# Substitutions in an antibody Fv modelled against a Bacillaceae cupin

## Starting design

The starting design is an antibody Fv modelled against a cupin from Bacillaceae, with its heavy-chain and light-chain loops sharing the interface.

Target sequence: MKTESPTNIDFITIEQEGIVGYHKAPVPQLFLVVEGKGWVEGENKQRVTIKSGQGVFWNKGEGHLSGSEMGLTALILQSEELVSPLG

Starting Fv: VH: EVQLVESGGDLVKPGGSLKLSCAASGFTFSKSFMSWVRQTPDKRLEWVATINKSGGKPYYPDTVKGRFTISRDNAKNTLYLQMSSLKSEDTAMYYCTRIGSEYYYLGYFFDYWGQGTSVTVSS VL: NIMMTQSPSSLAVSAGEKVTMNCKSSQSLFFSYVGLDRLAWYQQKPGQSPKLLIYWASTRASGVPDRFTGSGSGTDFTLTISSVQTEDLAVYYCHQFISPRSSTFGGGTKLEIK

Folding the sequences together gives this model.
Amino acid sequence: MKTESPTNIDFITIEQEGIVGYHKAPVPQLFLVVEGKGWVEGENKQRVTIKSGQGVFWNKGEGHLSGSEMGLTALILQSEELVSPLG
Amino acid sequence: EVQLVESGGDLVKPGGSLKLSCAASGFTFSKSFMSWVRQTPDKRLEWVATINKSGGKPYYPDTVKGRFTISRDNAKNTLYLQMSSLKSEDTAMYYCTRIGSEYYYLGYFFDYWGQGTSVTVSS
Amino acid sequence: NIMMTQSPSSLAVSAGEKVTMNCKSSQSLFFSYVGLDRLAWYQQKPGQSPKLLIYWASTRASGVPDRFTGSGSGTDFTLTISSVQTEDLAVYYCHQFISPRSSTFGGGTKLEIK
């Protein structure tokens, strides 16, 4: 994975019983679970479990939400030119 | 209609204890994080405690940690604040608040506030 | 610990005038994952509890009139009332909610109507 535009890299914590509610990705985003597990849900409203070592890629403008019953920490990569490494 | 009704405020001496209650109605209580926020006589607002949906994870600022305990009873739709080792600087109006869950963004802002219950700590 | 500084501490205006008040945080409140700032504004009228006005820096809470506008990003935020009404007499507080472990209010701006 490589980028030729500004890249934002952050860690976020979804607290126990926390939800990051529906929002549209402002730029392409990679959401990688580092520790713990949770779920993600895209425009199809199908909830998918994710855990440590797994992730999801959101295209710019793609609506989604995520949450965790027990808490999780995730790495977030964002860039206008980001291309999914997950296929 | 969301309603939050606090009770249990009183006049107490320094070192004393008090338990506040907040009766909640008009929403699914067990699906919301809840908080206590106080307003001191000089009108400053100060966050006091937050608790998650189940009651299993509380959060406190250092100013009250170890002295105050937030808890909840989801069967009774009631939030509690047990205060001990009270100091004069704990004198305030105590508000029961709901963490805004309507938009599902790790948003720890206070979307509904009760009318408050008054606590005075004085010799 | 995040310090929140509001200015001015008080002001008085005539009904119909535009009012601007400022809130500054000691650290950025931007949440890059959602593209929003973790900043809220509350209104407290005399003898009443605080009421949510604005959250995520610029989103009006339900029932809040269009004359109230939140703006700014990062560390600098503004609440604007485009045409002040007599019922807008209140103290206005900004609030950072960066995490469940960190929640800080500004000292307030008192708005009086001449």
């Amino acid at each position: 994975m490589k980028t030729e535009s500004p890249t934002n890299i952050d860690f976020i914590t979804i607290e126990q019983e926390g939800i990051v509610g529906y929002h549209k990705a402002p730029v392409p985003q990679l959401f990688l679970v580092v520790e713990g597990k949770g779920w993600v849900e895209g425009e199809n409203k199908q909830r998918v479990t994710i855990k440590s070592g797994q992730g999801v890629f959101w295209n710019k403008g793609e609506g989604h939400l995520s949450g965790s019953e027990m808490g999780l920490t995730a790495l977030i990569l964002q860039s206008e030119e980001l291309v999914s490494p997950l296929g | 209609e969301v309603q939050l009704v606090e009770s249990g405020g009183d006049l107490v001496k320094p070192g004393g204890s008090l338990k506040l209650s907040c009766a909640a109605s008009g929403f699914t209580f067990s699906k919301s994080f809840m908080s206590w926020v106080r307003q001191t006589p000089d009108k400053r607002l100060e966050w006091v405690a937050t608790i998650n949906k189940s009651g299993g994870k509380p959060y406190y600022p250092d100013t009250v940690k170890g002295r105050f305990t937030i808890s909840r009873d989801n069967a009774k739709n009631t939030l509690y604040l047990q205060m001990s080792s009270l100091k004069s600087e704990d004198t305030a109006m105590y508000y029961c608040t709901r963490i805004g869950s309507e938009y599902y963004y790790l948003g720890y802002f206070f979307d509904y506030w009760g009318q408050g219950t008054s606590v005075t700590v004085s010799s | 610990n995040i310090m929140m500084t509001q200015s001015p501490s008080s002001l008085a205006v005539s009904a119909g005038e535009k009012v601007t008040m400022n809130c500054k945080s000691s650290q950025s409140l931007f949440f890059s994952y959602v593209g929003l700032d973790r900043l809220a504004w509350y209104q407290q009228k005399p003898g009443q509890s605080p009421k949510l006005l604005i959250y995520w820096a610029s989103t009006r809470a339900s029932g809040v009139p269009d004359r109230f506008t939140g703006s700014g990003s990062g560390t600098d935020f503004t609440l604007t009332i485009s045409s002040v009404q007599t019922e807008d007499l209140a103290v206005y507080y900004c609030h950072q909610f960066i995490s469940p472990r960190s929640s800080t209010f500004g000292g307030g701006t008192k708005l009086e109507i001449k």

Residues are numbered sequentially along each chain. All structures and binding effects are computed and await experimental testing.

Heavy-chain Phe33, Asn52, Lys53 and Ser54 surround target Glu17, while heavy-chain Tyr59 and light-chain Pro100 and Arg101 meet target Glu15. Heavy-chain Tyr104, Tyr105 and Leu106, in CDR-H3, lie along target Ile19 to His23. In CDR-L1, light-chain Tyr33 nestles among target Ile12, Val20, His23, Gln29, Phe31 and Ile76, and Ser32 hydrogen-bonds to target Asn8, Asp10 and Gln78.

Each mutant is built on and compared with the running best, initially this design. Substitutions come in pairs, so their individual effects are not isolated.

## Heavy-chain S54G and Y104F

The model predicts severely impaired binding for S54G with Y104F. Heavy-chain Ser54 hydrogen-bonds to target Glu17, and Tyr104 touches target Ile19 and pairs with the backbone of Val20 and Gly21. Both substitutions remove a hydroxyl, but only that of Ser54 has an evident partner, making it the likelier loss. The mutant has no reliable placement.

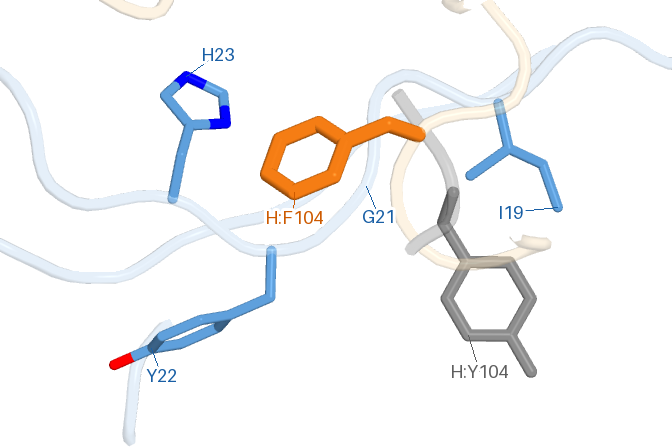
Heavy-chain Y104F near target Ile19, Gly21, Tyr22 and His23, with the old side chain gray, the new one orange and target residues blue. Here and below, any dashes link polar atoms that lie close in one sampled model; only those that persist from model to model count as bonds in the text.

## Heavy-chain F33N and light-chain P100E

In predicted binding, F33N with P100E is a large step backward, and the complex is left unresolved. Asparagine lacks the broad face that heavy-chain Phe33 presents to target Glu17. Glutamate puts a negative charge where light-chain Pro100 touches target Glu15, plausibly causing repulsion.

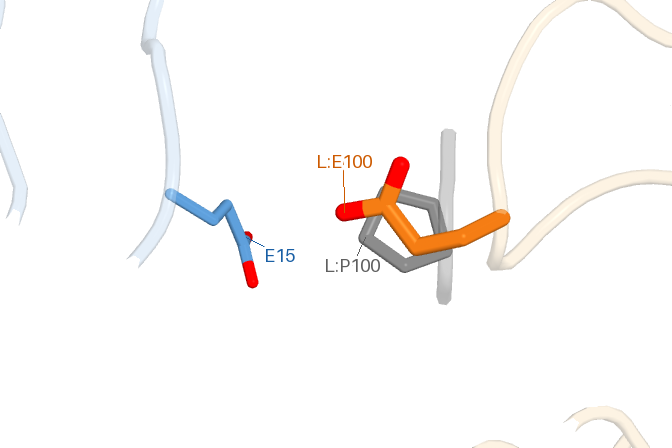
Light-chain P100E beside target Glu15.

## Light-chain F31L and V34Y

According to the model, F31L with V34Y greatly diminishes binding. Light-chain Phe31 rests against target Ile12, and Val34 against target His23. Leucine offers less surface and tyrosine needs more room, so the pair may unsettle the loop around light-chain Tyr33, though no dependable structure emerges to show this.

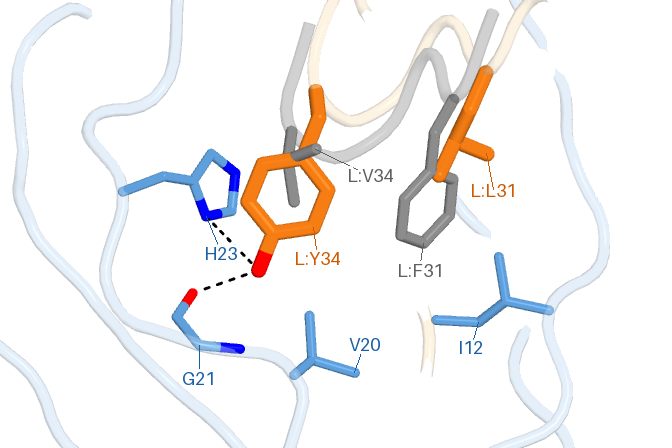
Light-chain F31L and V34Y with target Ile12, Val20, Gly21 and His23.

## Light-chain Y33T and V34L

The binder bearing Y33T and V34L is predicted to fall far short of the running best, and its position is uncertain. Threonine is probably too short to fill the pocket of light-chain Tyr33 or reproduce its hydrogen bond to target His64. Leucine also adds bulk beside target His23.

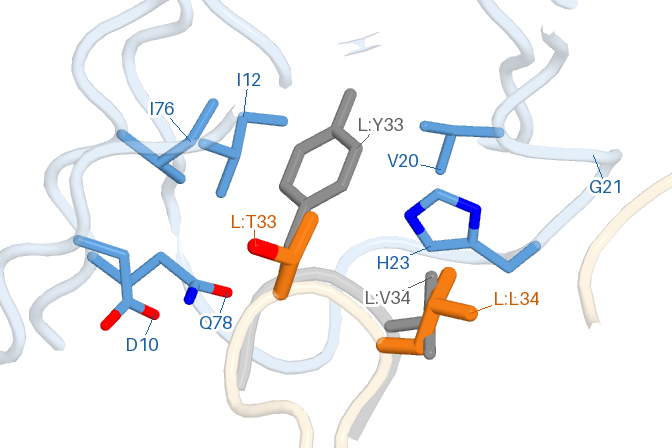
Light-chain Y33T and V34L with target Asp10, Ile12, Val20, His23, Ile76 and Gln78.

## Heavy-chain F33T and light-chain Y33R

The F33T/Y33R mutant looks like a major setback in the model, which cannot place it reliably. Threonine removes the heavy-chain ring beside target Glu17. Arginine has the reach of light-chain Tyr33, but its charge probably suits a pocket lined by target Ile12, Val20, Phe31 and Ile76 poorly.

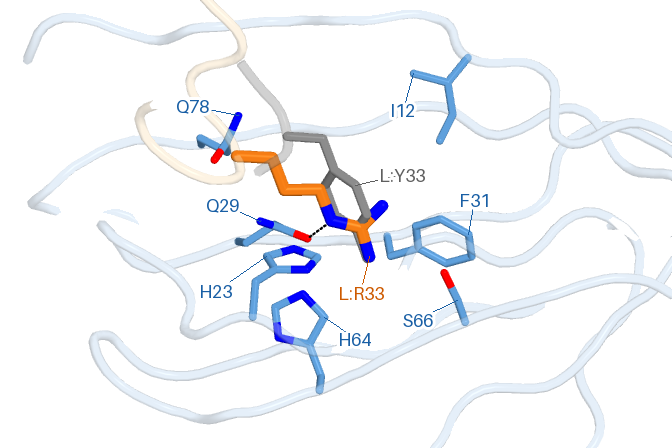
Light-chain Y33R with target Ile12, His23, Gln29, Phe31, His64, Ser66 and Gln78.

## Heavy-chain F33L and S54T

F33L with S54T amounts to a steep downgrade in predicted binding, with no settled binding mode. Both positions contact target Glu17. Leucine keeps hydrophobicity without the flat ring, and threonine keeps the hydroxyl but adds a methyl, suggesting that shape matters here as well as chemistry.

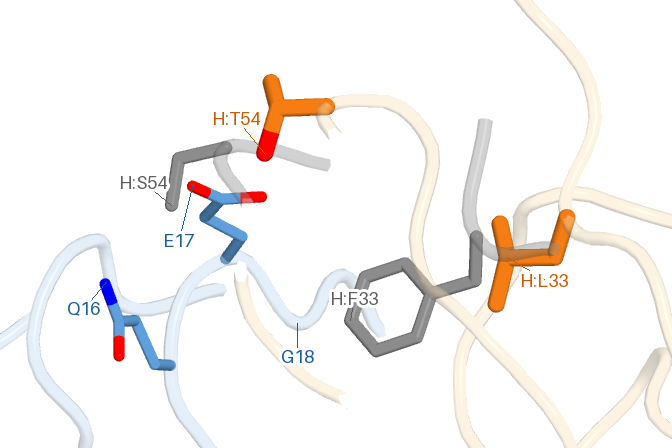
Heavy-chain F33L and S54T with target Gln16, Glu17 and Gly18.

## Heavy-chain F33H and L106V

Modelling F33H with L106V gives strongly impaired binding. Histidine puts a smaller, more polar ring beside target Glu17, and valine shortens the side chain that meets target Val20. Without a trustworthy complex, the cause remains open.

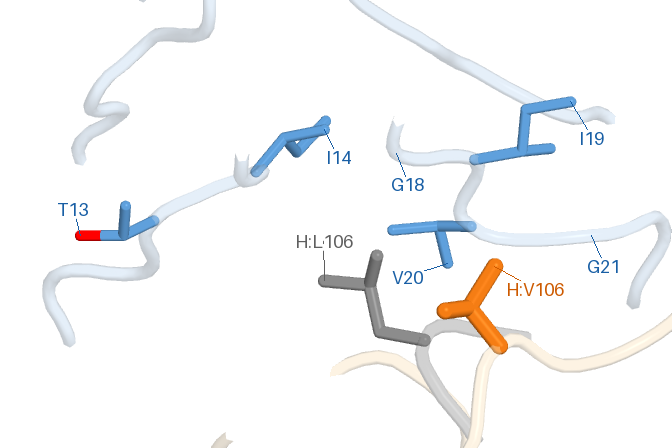
Heavy-chain L106V with target Thr13, Ile14, Gly18, Ile19, Val20 and Gly21.

## Heavy-chain S101L and L106G

In predicted binding, S101L with L106G is a large improvement. Heavy-chain Ser101 has no stable target contact, whereas Leu101 lies against target Ile19. Gly106 gives up the contact with target Val20 and only grazes Gly21.

CDR-H3 also rearranges. Heavy-chain Tyr104 and Tyr105 lose hydrogen bonds to the backbone of target Val20 and Tyr22, respectively, while heavy-chain Tyr103 now engages target Tyr22, Lys45 and Leu65. The new hydrophobic contact and glycine's flexibility may together let the loop fit better. Both substitutions are carried forward in the running best.

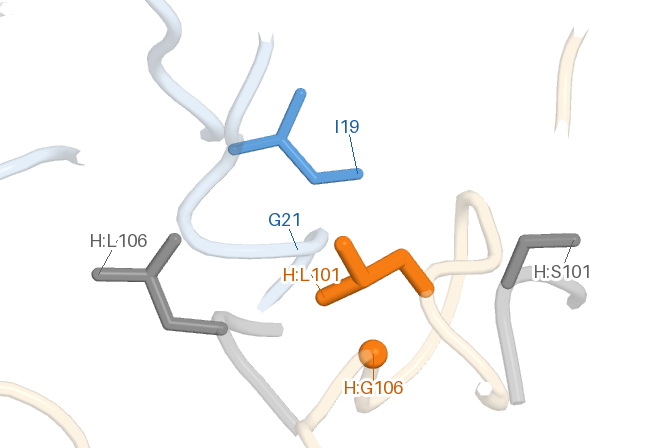
Heavy-chain S101L and L106G with target Ile19 and Gly21, the old binder superposed on the new pose.

## Heavy-chain L101A and Y103W

The model indicates that L101A with Y103W diminishes binding. Heavy-chain Ala101 loses the contact with target Ile19. Tyr103 pairs with the backbone of target Tyr22, touches Tyr22 and Leu65, and hydrogen-bonds to Lys45, whereas Trp103 merely brushes Ile19. Losses at either position could explain the decline.

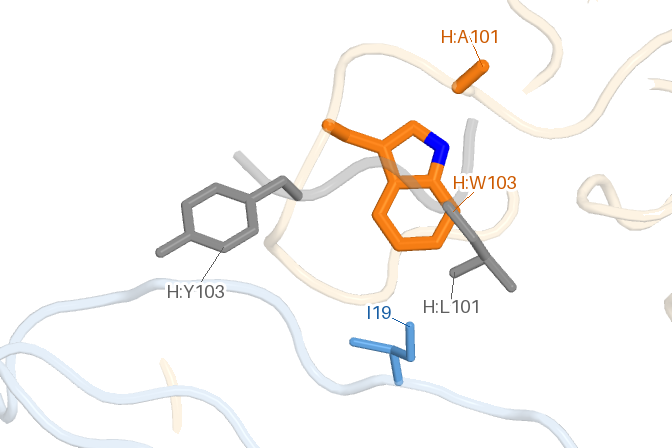
Heavy-chain L101A and Y103W with target Ile19, the old binder superposed on the new pose.

## Heavy-chain K53L and Y105W

The binder bearing K53L and Y105W is expected to underperform the running best. Heavy-chain Leu53 retains the lysine's backbone hydrogen bond and contact with target Glu17, and Trp105, like Tyr105, only skims the target around Gly21. The contacts do not explain the decline, although losing a positive charge near Glu17 might contribute.

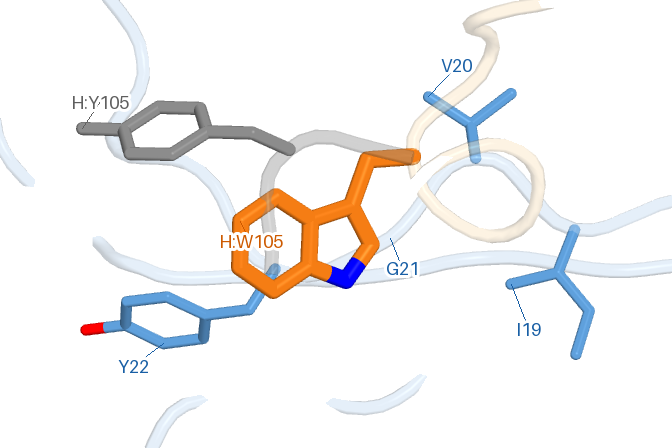
Heavy-chain Y105W with target Ile19, Val20, Gly21 and Tyr22, the old binder superposed on the new pose.

## Light-chain Y33T and V34Y

The Y33T/V34Y mutant looks far weaker in the model and finds no convincing placement. Light-chain Tyr33 still fills its pocket in the running best, hydrogen-bonding to target His23, Gln29 and His64. A tyrosine one position along, in place of the valine touching His23, apparently cannot compensate.

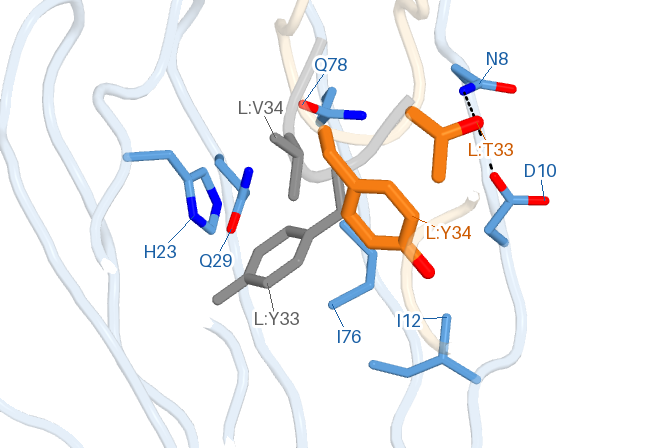
Light-chain Y33T and V34Y with target Asn8, Asp10, Ile12, His23, Gln29, Ile76 and Gln78.

## Heavy-chain N52H and S54Y

N52H with S54Y is a sharp downgrade in computed binding. Heavy-chain Asn52 and Ser54 both hydrogen-bond to target Glu17. Their replacements can also donate hydrogen bonds, but the rings may be too bulky for this turn. The arrangement of the complex is uncertain.

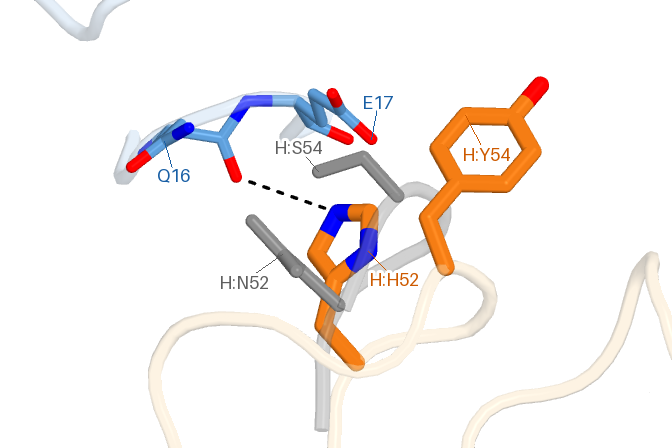
Heavy-chain N52H and S54Y with target Gln16 and Glu17.

## Heavy-chain N52K and Y103N

The prediction for N52K with Y103N is greatly impaired binding. Despite its complementary charge, heavy-chain Lys52 leaves target Glu17 and hydrogen-bonds to Gln16, perhaps because it is too long. Asn103 loses the tyrosine's interactions with target Tyr22, Lys45 and Leu65, keeping only marginal contact with Gly21 and Tyr22.

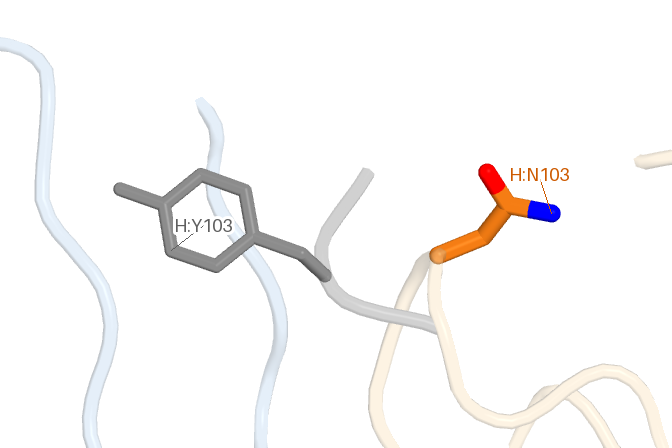
Heavy-chain Y103N, the old binder superposed on the new pose, with no target residue close enough to draw.

## Heavy-chain N52L and S54D

In modelled binding, N52L with S54D is a long step backward, yielding no credible complex. Leucine's side chain cannot hydrogen-bond to target Glu17, and aspartate replaces a donor with a like charge. Both probably disfavor holding this carboxylate.

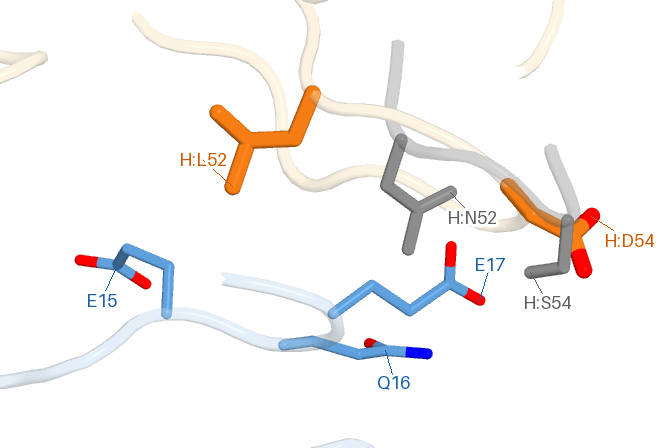
Heavy-chain N52L and S54D with target Glu15, Gln16 and Glu17.

## Heavy-chain Y103D and light-chain V34Y

By the model's estimate, Y103D with V34Y greatly diminishes binding. Heavy-chain Asp103 trades the tyrosine's partners for contact and a hydrogen bond with target Gly21. Light-chain Tyr34 keeps target His23, adds Val20 and hydrogen-bonds to the Gly21 backbone.

Elsewhere, heavy-chain Tyr104 gains target Glu15 and Ile19, and Tyr105 gains Ile12. However, light-chain Ser32 loses its backbone hydrogen bond to target Gln78, and Pro100 leaves Glu15. The new contacts seem not to repay those displaced.

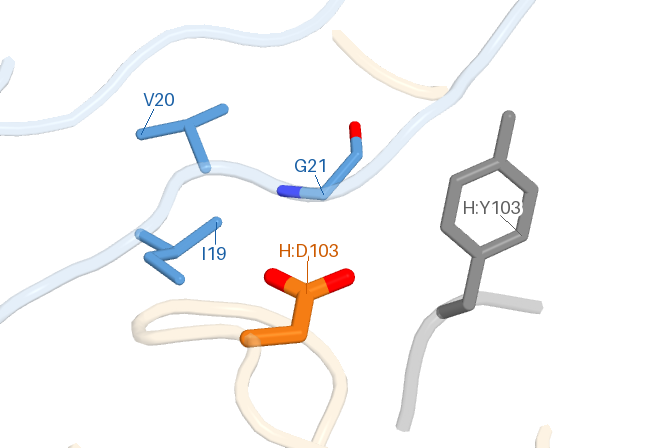
Heavy-chain Y103D with target Ile19, Val20 and Gly21, the old binder superposed on the new pose.

## Heavy-chain Y104V and light-chain Y33W

The binder bearing Y104V and Y33W is predicted to trail the running best by a wide margin, with its placement unresolved. Valine removes the heavy-chain ring that now rests on target Tyr22. Tryptophan keeps light-chain position 33 aromatic, but may fit the pocket poorly and lacks a hydroxyl to offer target His64.

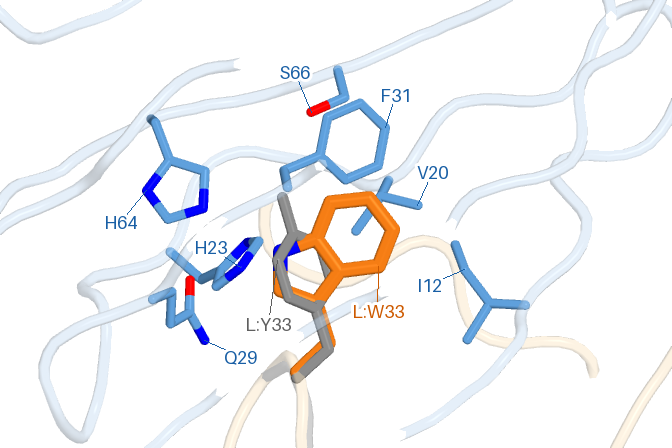
Light-chain Y33W with target Ile12, Val20, His23, Gln29, Phe31, His64 and Ser66.

## Heavy-chain F33W and N52T

The F33W/N52T mutant looks like an improvement in the model. Heavy-chain Phe33 touches target Glu17 and Gly18; Trp33 keeps the Glu17 contact and adds a hydrogen bond to its backbone, presumably through the indole NH. The compact Thr52 preserves the asparagine's hydrogen bond and contact with Glu17.

Heavy-chain Lys57 also gains a salt bridge to target Glu15 and contact with Gln16, while Tyr105 settles against target His23. These additions plausibly account for the gain, and both substitutions are carried forward.

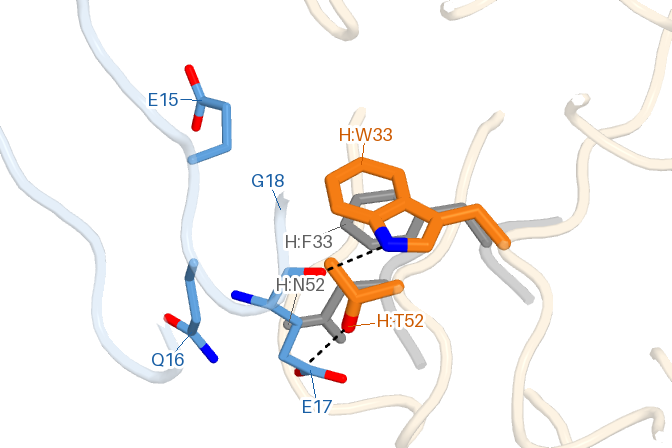
Heavy-chain F33W and N52T with target Glu15, Gln16, Glu17 and Gly18.

## Final design

The overall best design carries heavy-chain F33W, N52T, S101L and L106G. It is predicted to bind far better than the starting design, and its interface is modelled with confidence.

Final Fv: VH: EVQLVESGGDLVKPGGSLKLSCAASGFTFSKSWMSWVRQTPDKRLEWVATITKSGGKPYYPDTVKGRFTISRDNAKNTLYLQMSSLKSEDTAMYYCTRIGLEYYYGGYFFDYWGQGTSVTVSS VL: NIMMTQSPSSLAVSAGEKVTMNCKSSQSLFFSYVGLDRLAWYQQKPGQSPKLLIYWASTRASGVPDRFTGSGSGTDFTLTISSVQTEDLAVYYCHQFISPRSSTFGGGTKLEIK

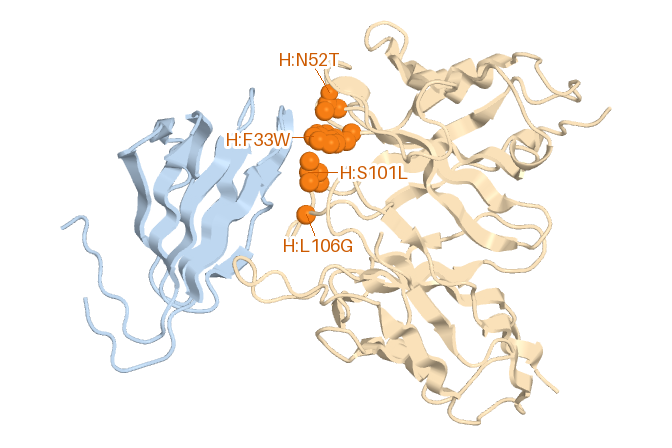
The final complex, with the target pale blue, the binder pale orange and side chains that differ from the start as orange spheres.

## What the predictions favor

At target Glu17, the predictions favor a large aromatic at heavy-chain position 33, ideally tryptophan, and compact hydrogen-bond donors at 52 and 54, here threonine and serine beside Lys53. Target Glu15 is matched by positive charge from heavy-chain Lys57 and light-chain Arg101, supported by heavy-chain Tyr59 and light-chain Pro100.

The largely hydrophobic pocket around target Ile12, Val20, Phe31 and Ile76 favors light-chain Tyr33, flanked by Phe31, Ser32 and Val34. Every mutant altering that loop fares much worse in the model.

In CDR-H3, the predictions favor heavy-chain Leu101 with Gly106 and tyrosines at 103 to 105. This loop's contacts shift between designs: Tyr104 and Tyr105 finally cover target Tyr22 to Lys24, while Leu101 and Tyr103 no longer make steady contacts, so loop shape may matter more than any single interaction.

With the caveat that every substitution has a partner, the predictions argue against acidic residues facing target Glu15 or Glu17, smaller side chains at heavy-chain 33, bulky ones at heavy-chain 52 and 54 or light-chain 34, and any tested replacement of light-chain Tyr33.